# Shaping a nanobody against a Streptomycetaceae protein

The starting design is a nanobody that lies across the strands of a putative peptidoglycan binding domain-containing protein from Streptomycetaceae, using all three CDR loops and part of its framework. Structures and outcomes here are computed, not measured, so every statement about binding is a prediction from a modelled interface.

Target: MTVRRSQGLRRASLSVVLLGAVCAGAGAAPDHRPSGLHGELVAAGLTTAGQLTVGGTPPSDLVGLWQSVLWADGYAAPSSVTCAYDEATAAATRIWQNNHQLSPDGIVGPATWGVAAERIAPAGRWMAYLGERHGLPLRLDGDGTYEVYDGGRFHRLRTDIVTLTHCR

Starting nanobody: QVQLQESGGGLVQAGGSLRLSCAASGNTSSIGIMGWYRQAPGKEREFVAGIVFGFTMYADSVKGRFTISRDNAKNTVYLQMNSLKPEDTAVYYCAAVRRPSASRYWGQGTQVTVSS

Computed backbone of the complex, before any changes:
Amino acid sequence: MTVRRSQGLRRASLSVVLLGAVCAGAGAAPDHRPSGLHGELVAAGLTTAGQLTVGGTPPSDLVGLWQSVLWADGYAAPSSVTCAYDEATAAATRIWQNNHQLSPDGIVGPATWGVAAERIAPAGRWMAYLGERHGLPLRLDGDGTYEVYDGGRFHRLRTDIVTLTHCR
Amino acid sequence: QVQLQESGGGLVQAGGSLRLSCAASGNTSSIGIMGWYRQAPGKEREFVAGIVFGFTMYADSVKGRFTISRDNAKNTVYLQMNSLKPEDTAVYYCAAVRRPSASRYWGQGTQVTVSS
């Protein structure tokens, strides 16, 4: 029964012809989203790993990723990417947080990751953190696991241990 | 506010080459990514190649045949397409992403047709 829902909205096409000629072809969305690759999903994956703190966080690839964000934004040297959350990392984090209107506590939690994730843009199945000085290529694999560019190839990001060659 | 203008499309025989150009104008100093996408009739727009601070990325279907490059002084990105195949036939779109909000901008597209 009932058939007419498409018919009731047919008149909207006239308005689209006048203003949304560019938009009418694709349904007026600025860009149809790549499946599963938006910063929203990246932020969610990063924020679930707990806080990064001096003395409270074992070394891991996730710490290395945060240190790489600091490097990409010009807050740290490449040699600072050690995968260990040390006092130097916390000091650079506080400056980064202050410059991004966050509480400068040197602790990387959901709010800090959320601001960083806003700087991640998709490029097909790839993504990149768009730093002020450098870019960080990122990717999701078929399982939804994040990968980082390490040693000339994409490398699965571990949140529990250090596997990145740059950290060794 | 970035405007993108593609050029260099056309008709070419299989095995041939084309070079696409995309000139950016407007507020270009904050562009972080430039790249190329393509859309064949009846298909979804797909990523072809991108460049971020000199790091280049390619779709598997074009790797080894296409080369992306960027001339920062001219705010222009190029796509050198070699060994073209009929399946490369599509409208090619330039894209740019600005920092920090990751705003994405598109050109109008340029047609590439590869005949067998």

Numbering is sequential along each chain rather than by an antibody scheme. Residues from 117 upward are the target's; lower numbers are the binder's unless stated otherwise.

In CDR1, I33 rests on the target's L130. In CDR2, V52 meets A128, F53 covers the R133 to G135 turn, F55 lies against P137 and Y149, and M57 touches A123 and W126. In CDR3, R99 reaches L130 and E132, P100 meets R119, and R104 hydrogen-bonds to the P122 backbone and pairs with the target's D31. From the framework, F47 contacts A123 and G124, D60 forms a salt bridge with R125, and W106 touches the target's D31.

Each design is built on, and compared with, the best design so far.

## The strand face around A128 and P137

Q: What does V52->M + F55->W do?

A: Predicted affinity is lower. M52 adds L130 and G135 to valine's contact with A128, while W55 keeps phenylalanine's partners, P137 and Y149. The pose shifts, so the extra bulk may be displacing the loop.

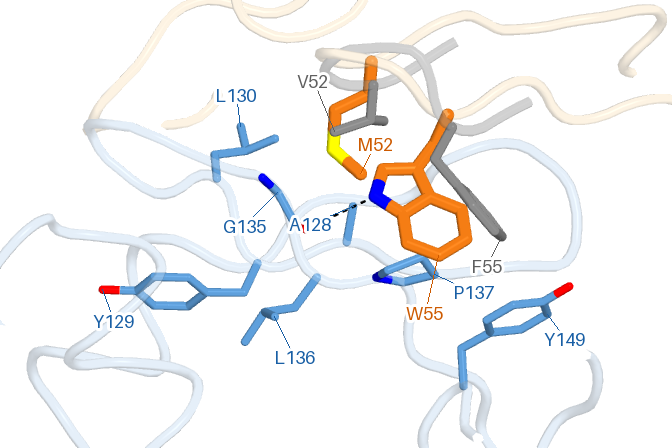
V52->M + F55->W near A128, L130, P137 and Y149, with old side chains gray, new ones orange and target residues blue. In every panel, a dashed line is a polar contact in that particular model; the text counts only contacts that most of the models share.

Q: How does G32->I + M57->Y + Y58->W fare?

A: The modelled interaction gets much weaker. Originally G32 grazes L130, M57 lies against A123 and W126, and Y58 skims W126. With all three enlarged, the binder cannot be placed reliably. Crowding is plausible, but no single substitution can be blamed.

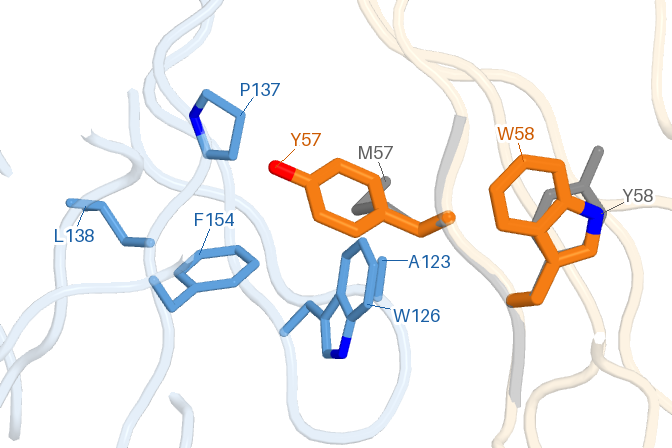
M57->Y + Y58->W near A123, W126 and P137, overlaid on the earlier pose.

Q: What follows from V52->M + R104->K?

A: This design is expected to be a much weaker binder. M52 spreads from A128 to L130, G135 and P137, but K104 retains neither arginine's salt bridge to the target's D31 nor its bond to the P122 backbone. Lysine keeps the charge without the branched hydrogen-bonding head, which may be what matters.

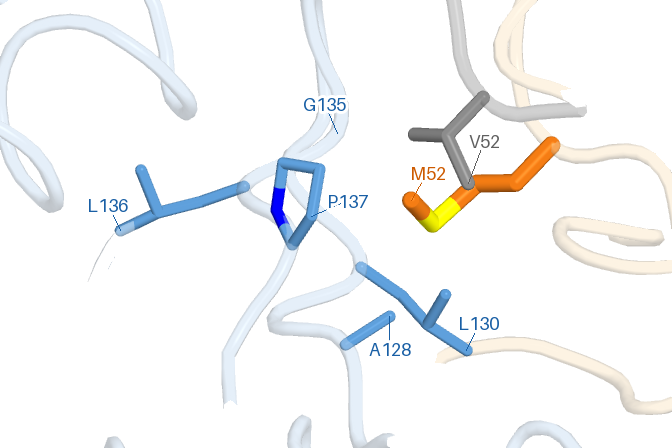
V52->M beside A128, L130, G135 and P137.

Q: And F55->W + V97->F + R99->T?

A: Predicted affinity is far lower, and no dependable pose emerges. F55 had met P137 and Y149, V97 had brushed A121 and L130, and R99 had reached L130 and E132. Threonine probably lacks that reach, and the larger rings may not fit.

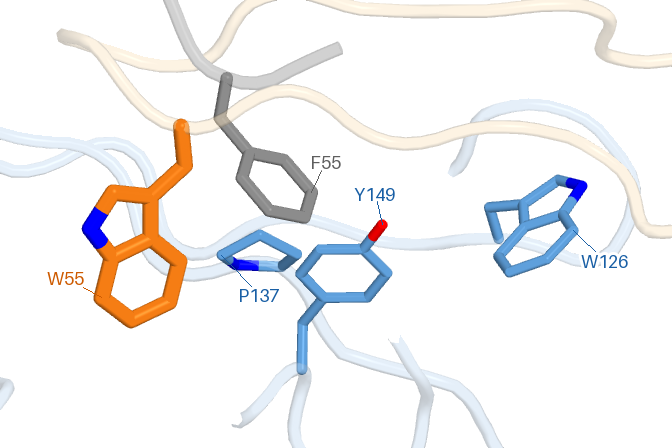
F55->W with W126, P137 and Y149.

Q: What happens with V52->L + S103->T?

A: The modelled interaction gets stronger, and this becomes the best design so far. L52 keeps A128 and adds G135, and a shift in pose settles V97 against L130. CDR3 position 103 makes no lasting contact before or after, so leucine's fit on this nonpolar patch is the likelier cause, though it is not tested alone.

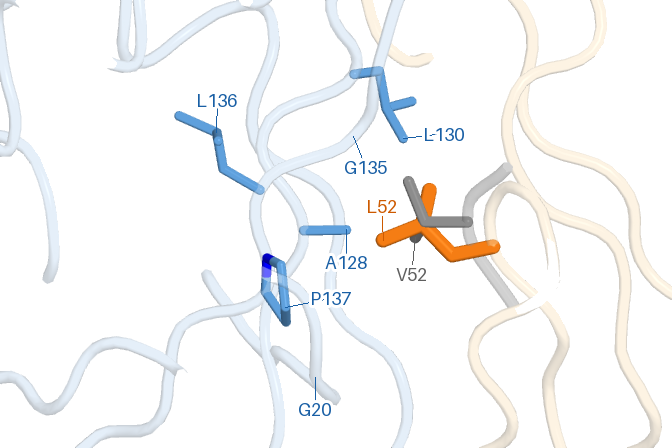
V52->L among A128, L130, G135 and P137.

## L130 and the neighbouring helix

Q: Where does G32->A + R99->D lead?

A: To a much lower predicted affinity, with no trustworthy pose. Alanine adds only a methyl where G32 skims L130. Aspartate replaces an arginine lying along L130 and E132 with a short acid, which E132 could repel.

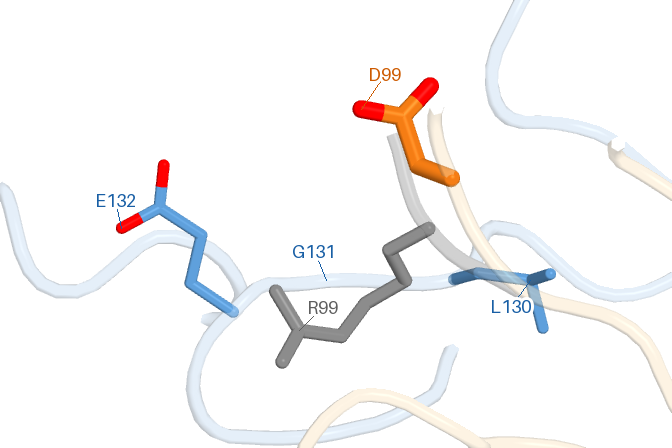
R99->D near L130, G131 and E132, overlaid on the earlier pose.

Q: What about G54->P + A102->F?

A: A much weaker binder is expected. G54 had no stable partner, whereas P54 touches H134 and the target's W71. F102 turns alanine's faint contacts into packing against E118, R119, A121 and L130. But the binder moves: F47 leaves A123, and F53 gives up packing against R133 and G135, though it gains a backbone bond to G135. The new contacts apparently cannot repay that disturbance.

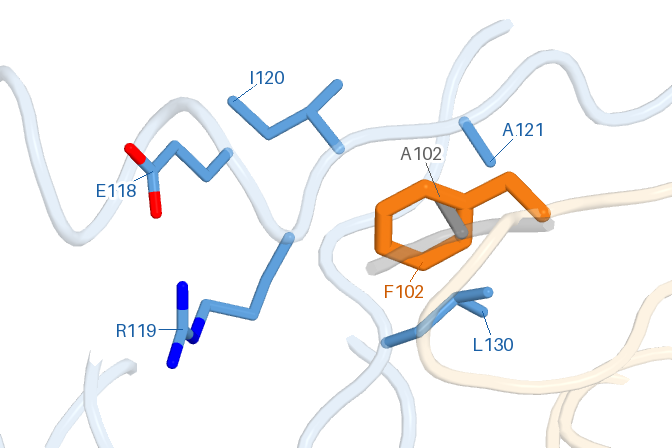
A102->F beside E118, R119, A121 and L130.

Q: What is the effect of G32->A + F53->Y + A102->K?

A: Predicted affinity is higher, and all three are carried forward. A32 now rests on L130, although V97 loses that contact. Y53 keeps the ring against R133, H134 and G135 and adds a hydrogen bond to the G131 backbone. K102 bonds to the backbones of E118 and I120, where a helix ends and free carbonyls would suit a positive amine. Any of the three could contribute.

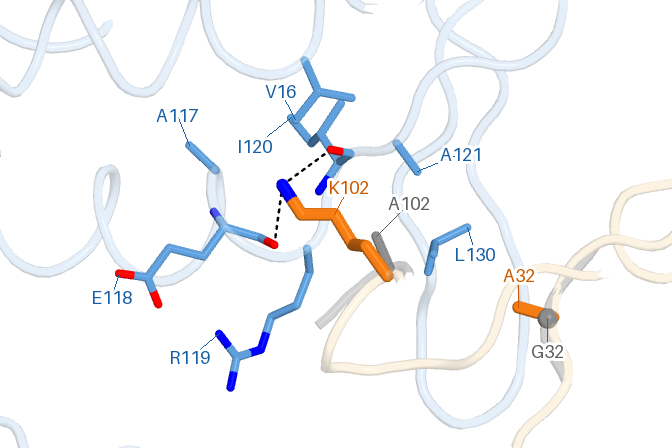
A102->K + G32->A near E118, I120 and L130, with the old binder laid onto the new pose.

## The G131 to G135 turn and its flanks

Q: How does Y53->N + R104->Y compare?

A: The modelled interaction gets weaker, and the binder adopts a different pose. N53 holds none of tyrosine's contacts with the turn. Y104 loses arginine's bond to P122 and only skims that area. Two likely anchors go at once, so their costs cannot be separated.

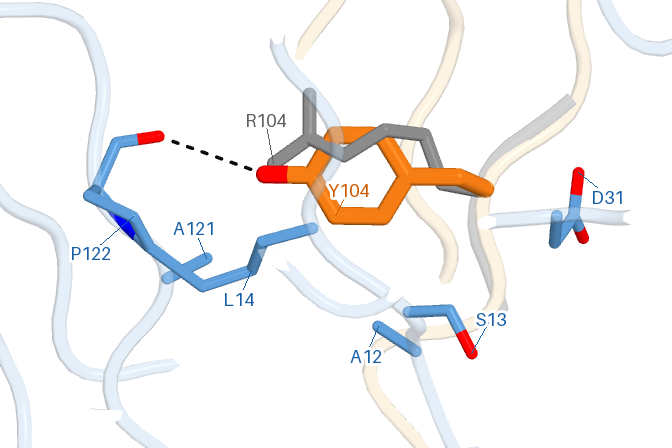
R104->Y near the target's D31, A121 and P122, with the old binder laid onto the new pose.

Q: What comes of Y53->M + F55->W?

A: Predicted affinity falls sharply. M53, with neither ring nor hydroxyl, keeps only H134. W55 meets P137 and Y149 but loses F154, which F55 reaches in the best design so far. F47 also slips off A123 and W126, and L52 off P137, suggesting that the whole face loosens.

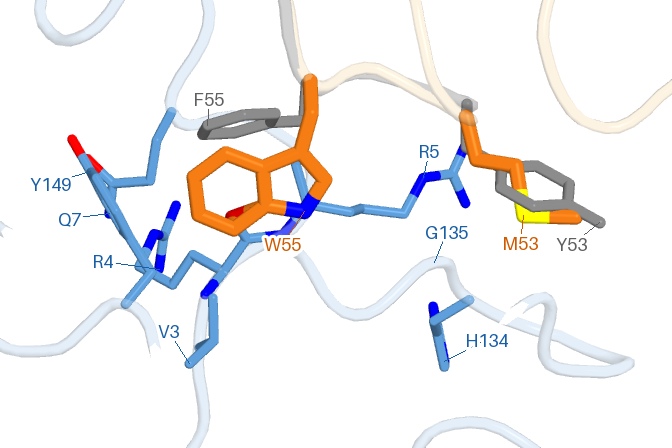
F55->W + Y53->M near H134, G135 and Y149, with the old binder laid onto the new pose.

Q: What does R99->H + K102->F bring?

A: The modelled interaction gets far weaker, leaving the pose uncertain. R99 had come to form a salt bridge with E132, which the shorter, mostly neutral histidine is unlikely to match. Phenylalanine cannot donate K102's hydrogen bonds to E118 and I120.

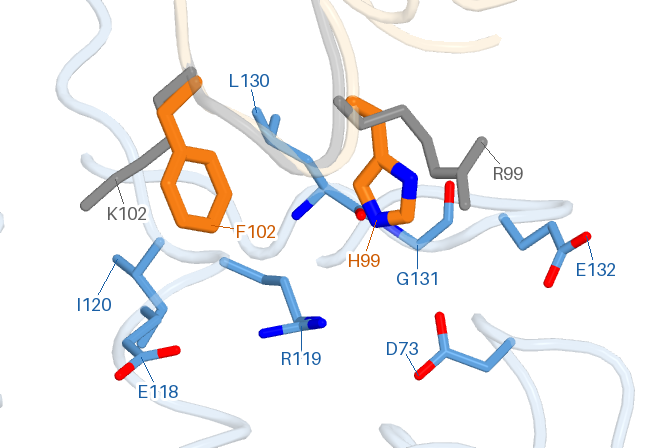
K102->F + R99->H near E118, I120 and E132, overlaid on the earlier pose.

Q: And Y53->N + F55->W?

A: This is expected to be a much weaker binder. N53 merely grazes G135 where tyrosine covered the turn. W55 keeps P137 and F154 but trades Y149 for W126, while F47 and L52 lose strand contacts. Tryptophan appears only in losing designs, though never alone.

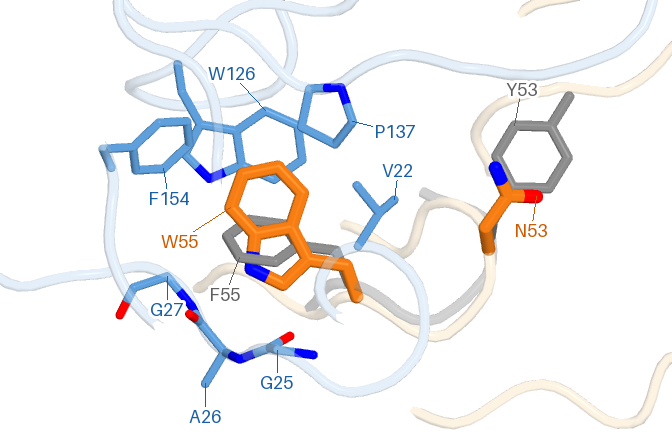
F55->W + Y53->N with W126, P137 and F154, the old binder laid onto the new pose.

Q: How does Y53->R + F55->L + Y58->G turn out?

A: Predicted affinity is much lower, and the model cannot settle on a placement. Three CDR2 rings disappear: one on the turn, one against P137, Y149 and F154, and one skimming W126. Losing so much flat surface probably undermines the loop's hold.

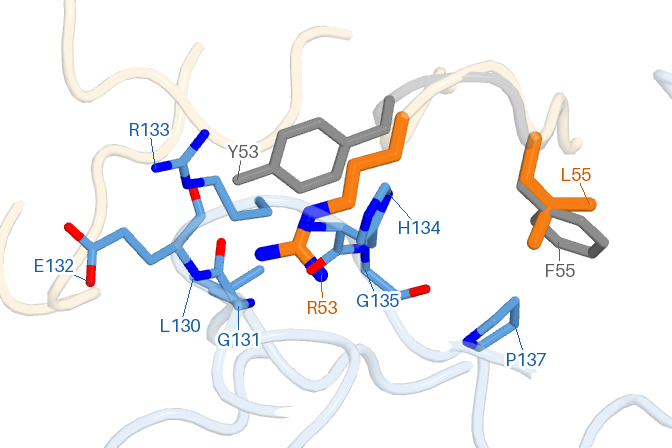
Y53->R + F55->L near R133, H134 and P137, overlaid on the earlier pose.

Q: What results from I33->L + Y53->R + Y58->F?

A: The modelled interaction weakens greatly. L33 still meets L130, and F58 still brushes W126. R53 touches R133 and H134 but loses G135 and the G131 bond, and puts a positive charge beside R133, making it the main suspect. In the shifted pose R99 pairs with the target's D73, while L52 leaves A128 and P137.

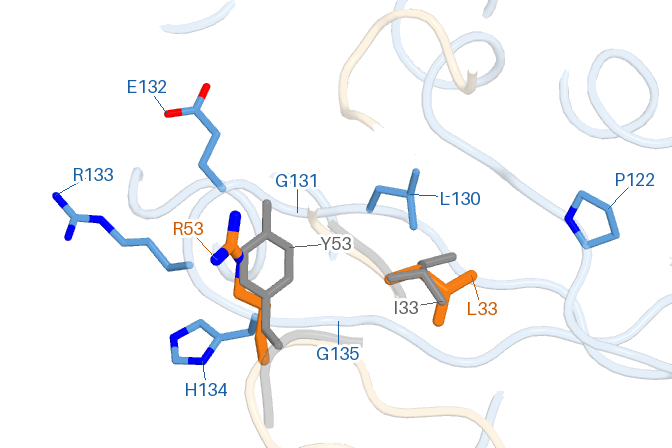
Y53->R + I33->L near L130, R133 and H134, with the old binder laid onto the new pose.

## The surface from W126 to F154

Q: What happens with L52->G + F55->I + Y58->S?

A: A far weaker binder is expected, with no reliable pose. Glycine removes the side chain spanning A128 and G135 to P137, isoleucine replaces the ring against P137, Y149 and F154, and serine shortens a marginal neighbour of W126. The hydrophobic centre is probably left underfilled.

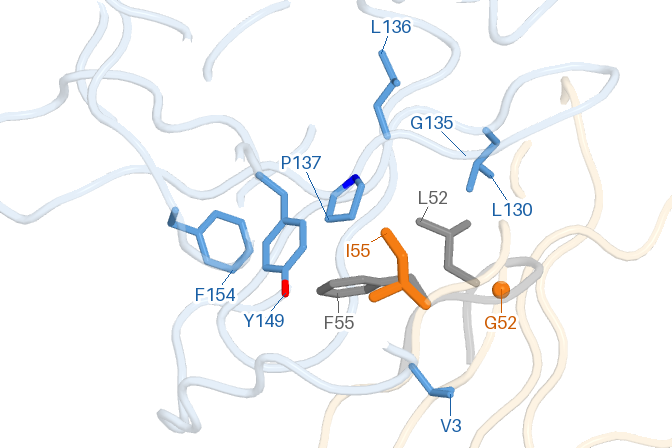
F55->I + L52->G near G135, P137, Y149 and F154, overlaid on the earlier pose.

Q: What about F55->K + Y58->E?

A: Predicted affinity drops steeply. K55 keeps only a faint touch on P137, losing Y149 and F154, and E58 no longer reaches W126. Y53 picks up L130, but charges seem poor replacements for rings on this nonpolar surface.

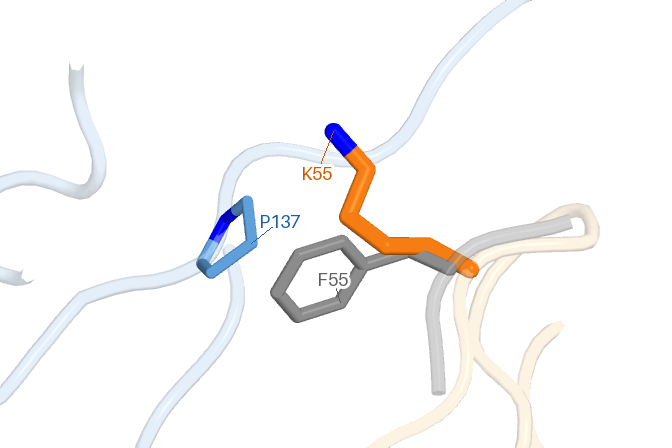
F55->K beside P137, with the old binder laid onto the new pose.

Q: Where does L52->M + K102->E leave the design?

A: The modelled interaction gets much weaker, and its geometry is uncertain. Methionine replaces the branched leucine over A128 and G135 to P137 with a more flexible chain. Glutamate cannot donate lysine's backbone bonds and would bring a negative charge near E118, a plausible source of the loss.

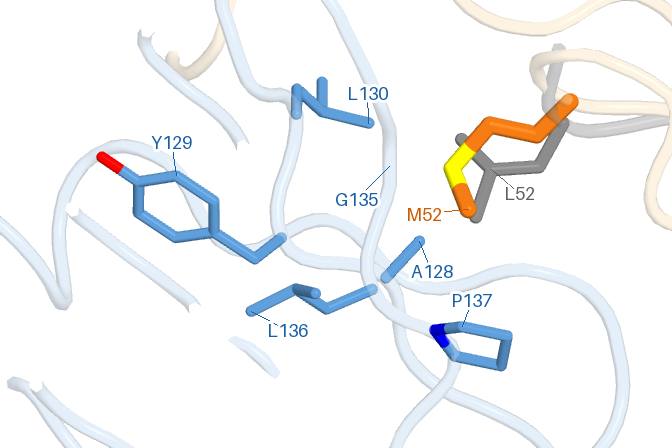
L52->M near A128, G135 and P137, overlaid on the earlier pose.

Q: What does I33->L + M57->Y do?

A: Predicted affinity is higher, and both are kept. The pose shifts, with L33 meeting A123 where I33 met L130. Y57 retains methionine's A123 and W126, adds P137 and hydrogen-bonds to the M127 backbone, a good match for a ring with a polar tip. Each substitution appeared earlier in a losing design, so the accompanying changes seem to matter.

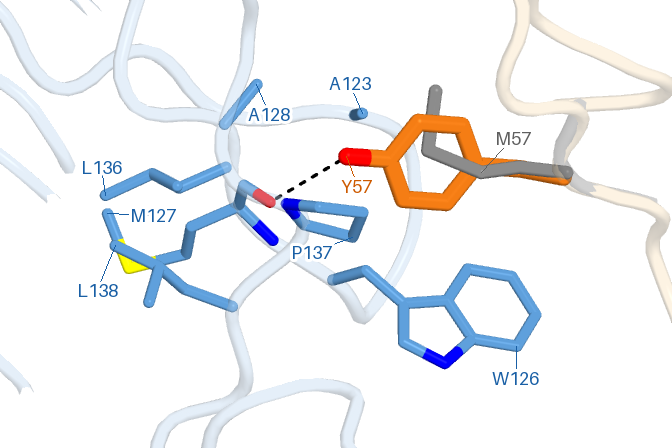
M57->Y among A123, W126, M127 and P137.

## What this target wants

The best design overall carries G32->A + I33->L + V52->L + F53->Y + M57->Y + A102->K + S103->T. Its predicted affinity is far higher than the starting design's, and its interface is modelled with confidence.

Final nanobody: QVQLQESGGGLVQAGGSLRLSCAASGNTSSIALMGWYRQAPGKEREFVAGILYGFTYYADSVKGRFTISRDNAKNTVYLQMNSLKPEDTAVYYCAAVRRPSKTRYWGQGTQVTVSS

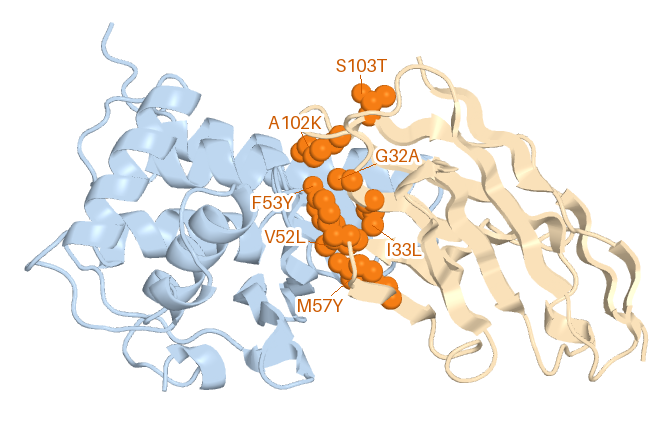
The whole final complex, target pale blue and binder pale orange, with side chains that differ from the start as orange spheres.

The predictions favor a hydrophobic, aromatic centre: leucine at 52 over A128, G135 and L136, phenylalanine at 55 against P137, Y149 and F154, and tyrosines at 53 and 57 that both pack and bond to the target's backbone. A32 and L33 supply nonpolar contacts with L130 and A123. F47 and the D60 salt bridge to R125 remain, though neither position was varied.

In CDR3, they favor long, positive side chains at 99, 102 and 104, which bond to the backbones of L130, E118 and P122 respectively. Hydrogen bonding may matter as much as charge, since R99 also sits close to the positive R119.

Because substitutions always came in groups, the cautions are inferences. The predictions favor avoiding acids at 99 and 102, replacement of R104, loss of the ring at 53 or 55, tryptophan at 55, methionine or glycine at 52, proline at 54 and phenylalanine at 102.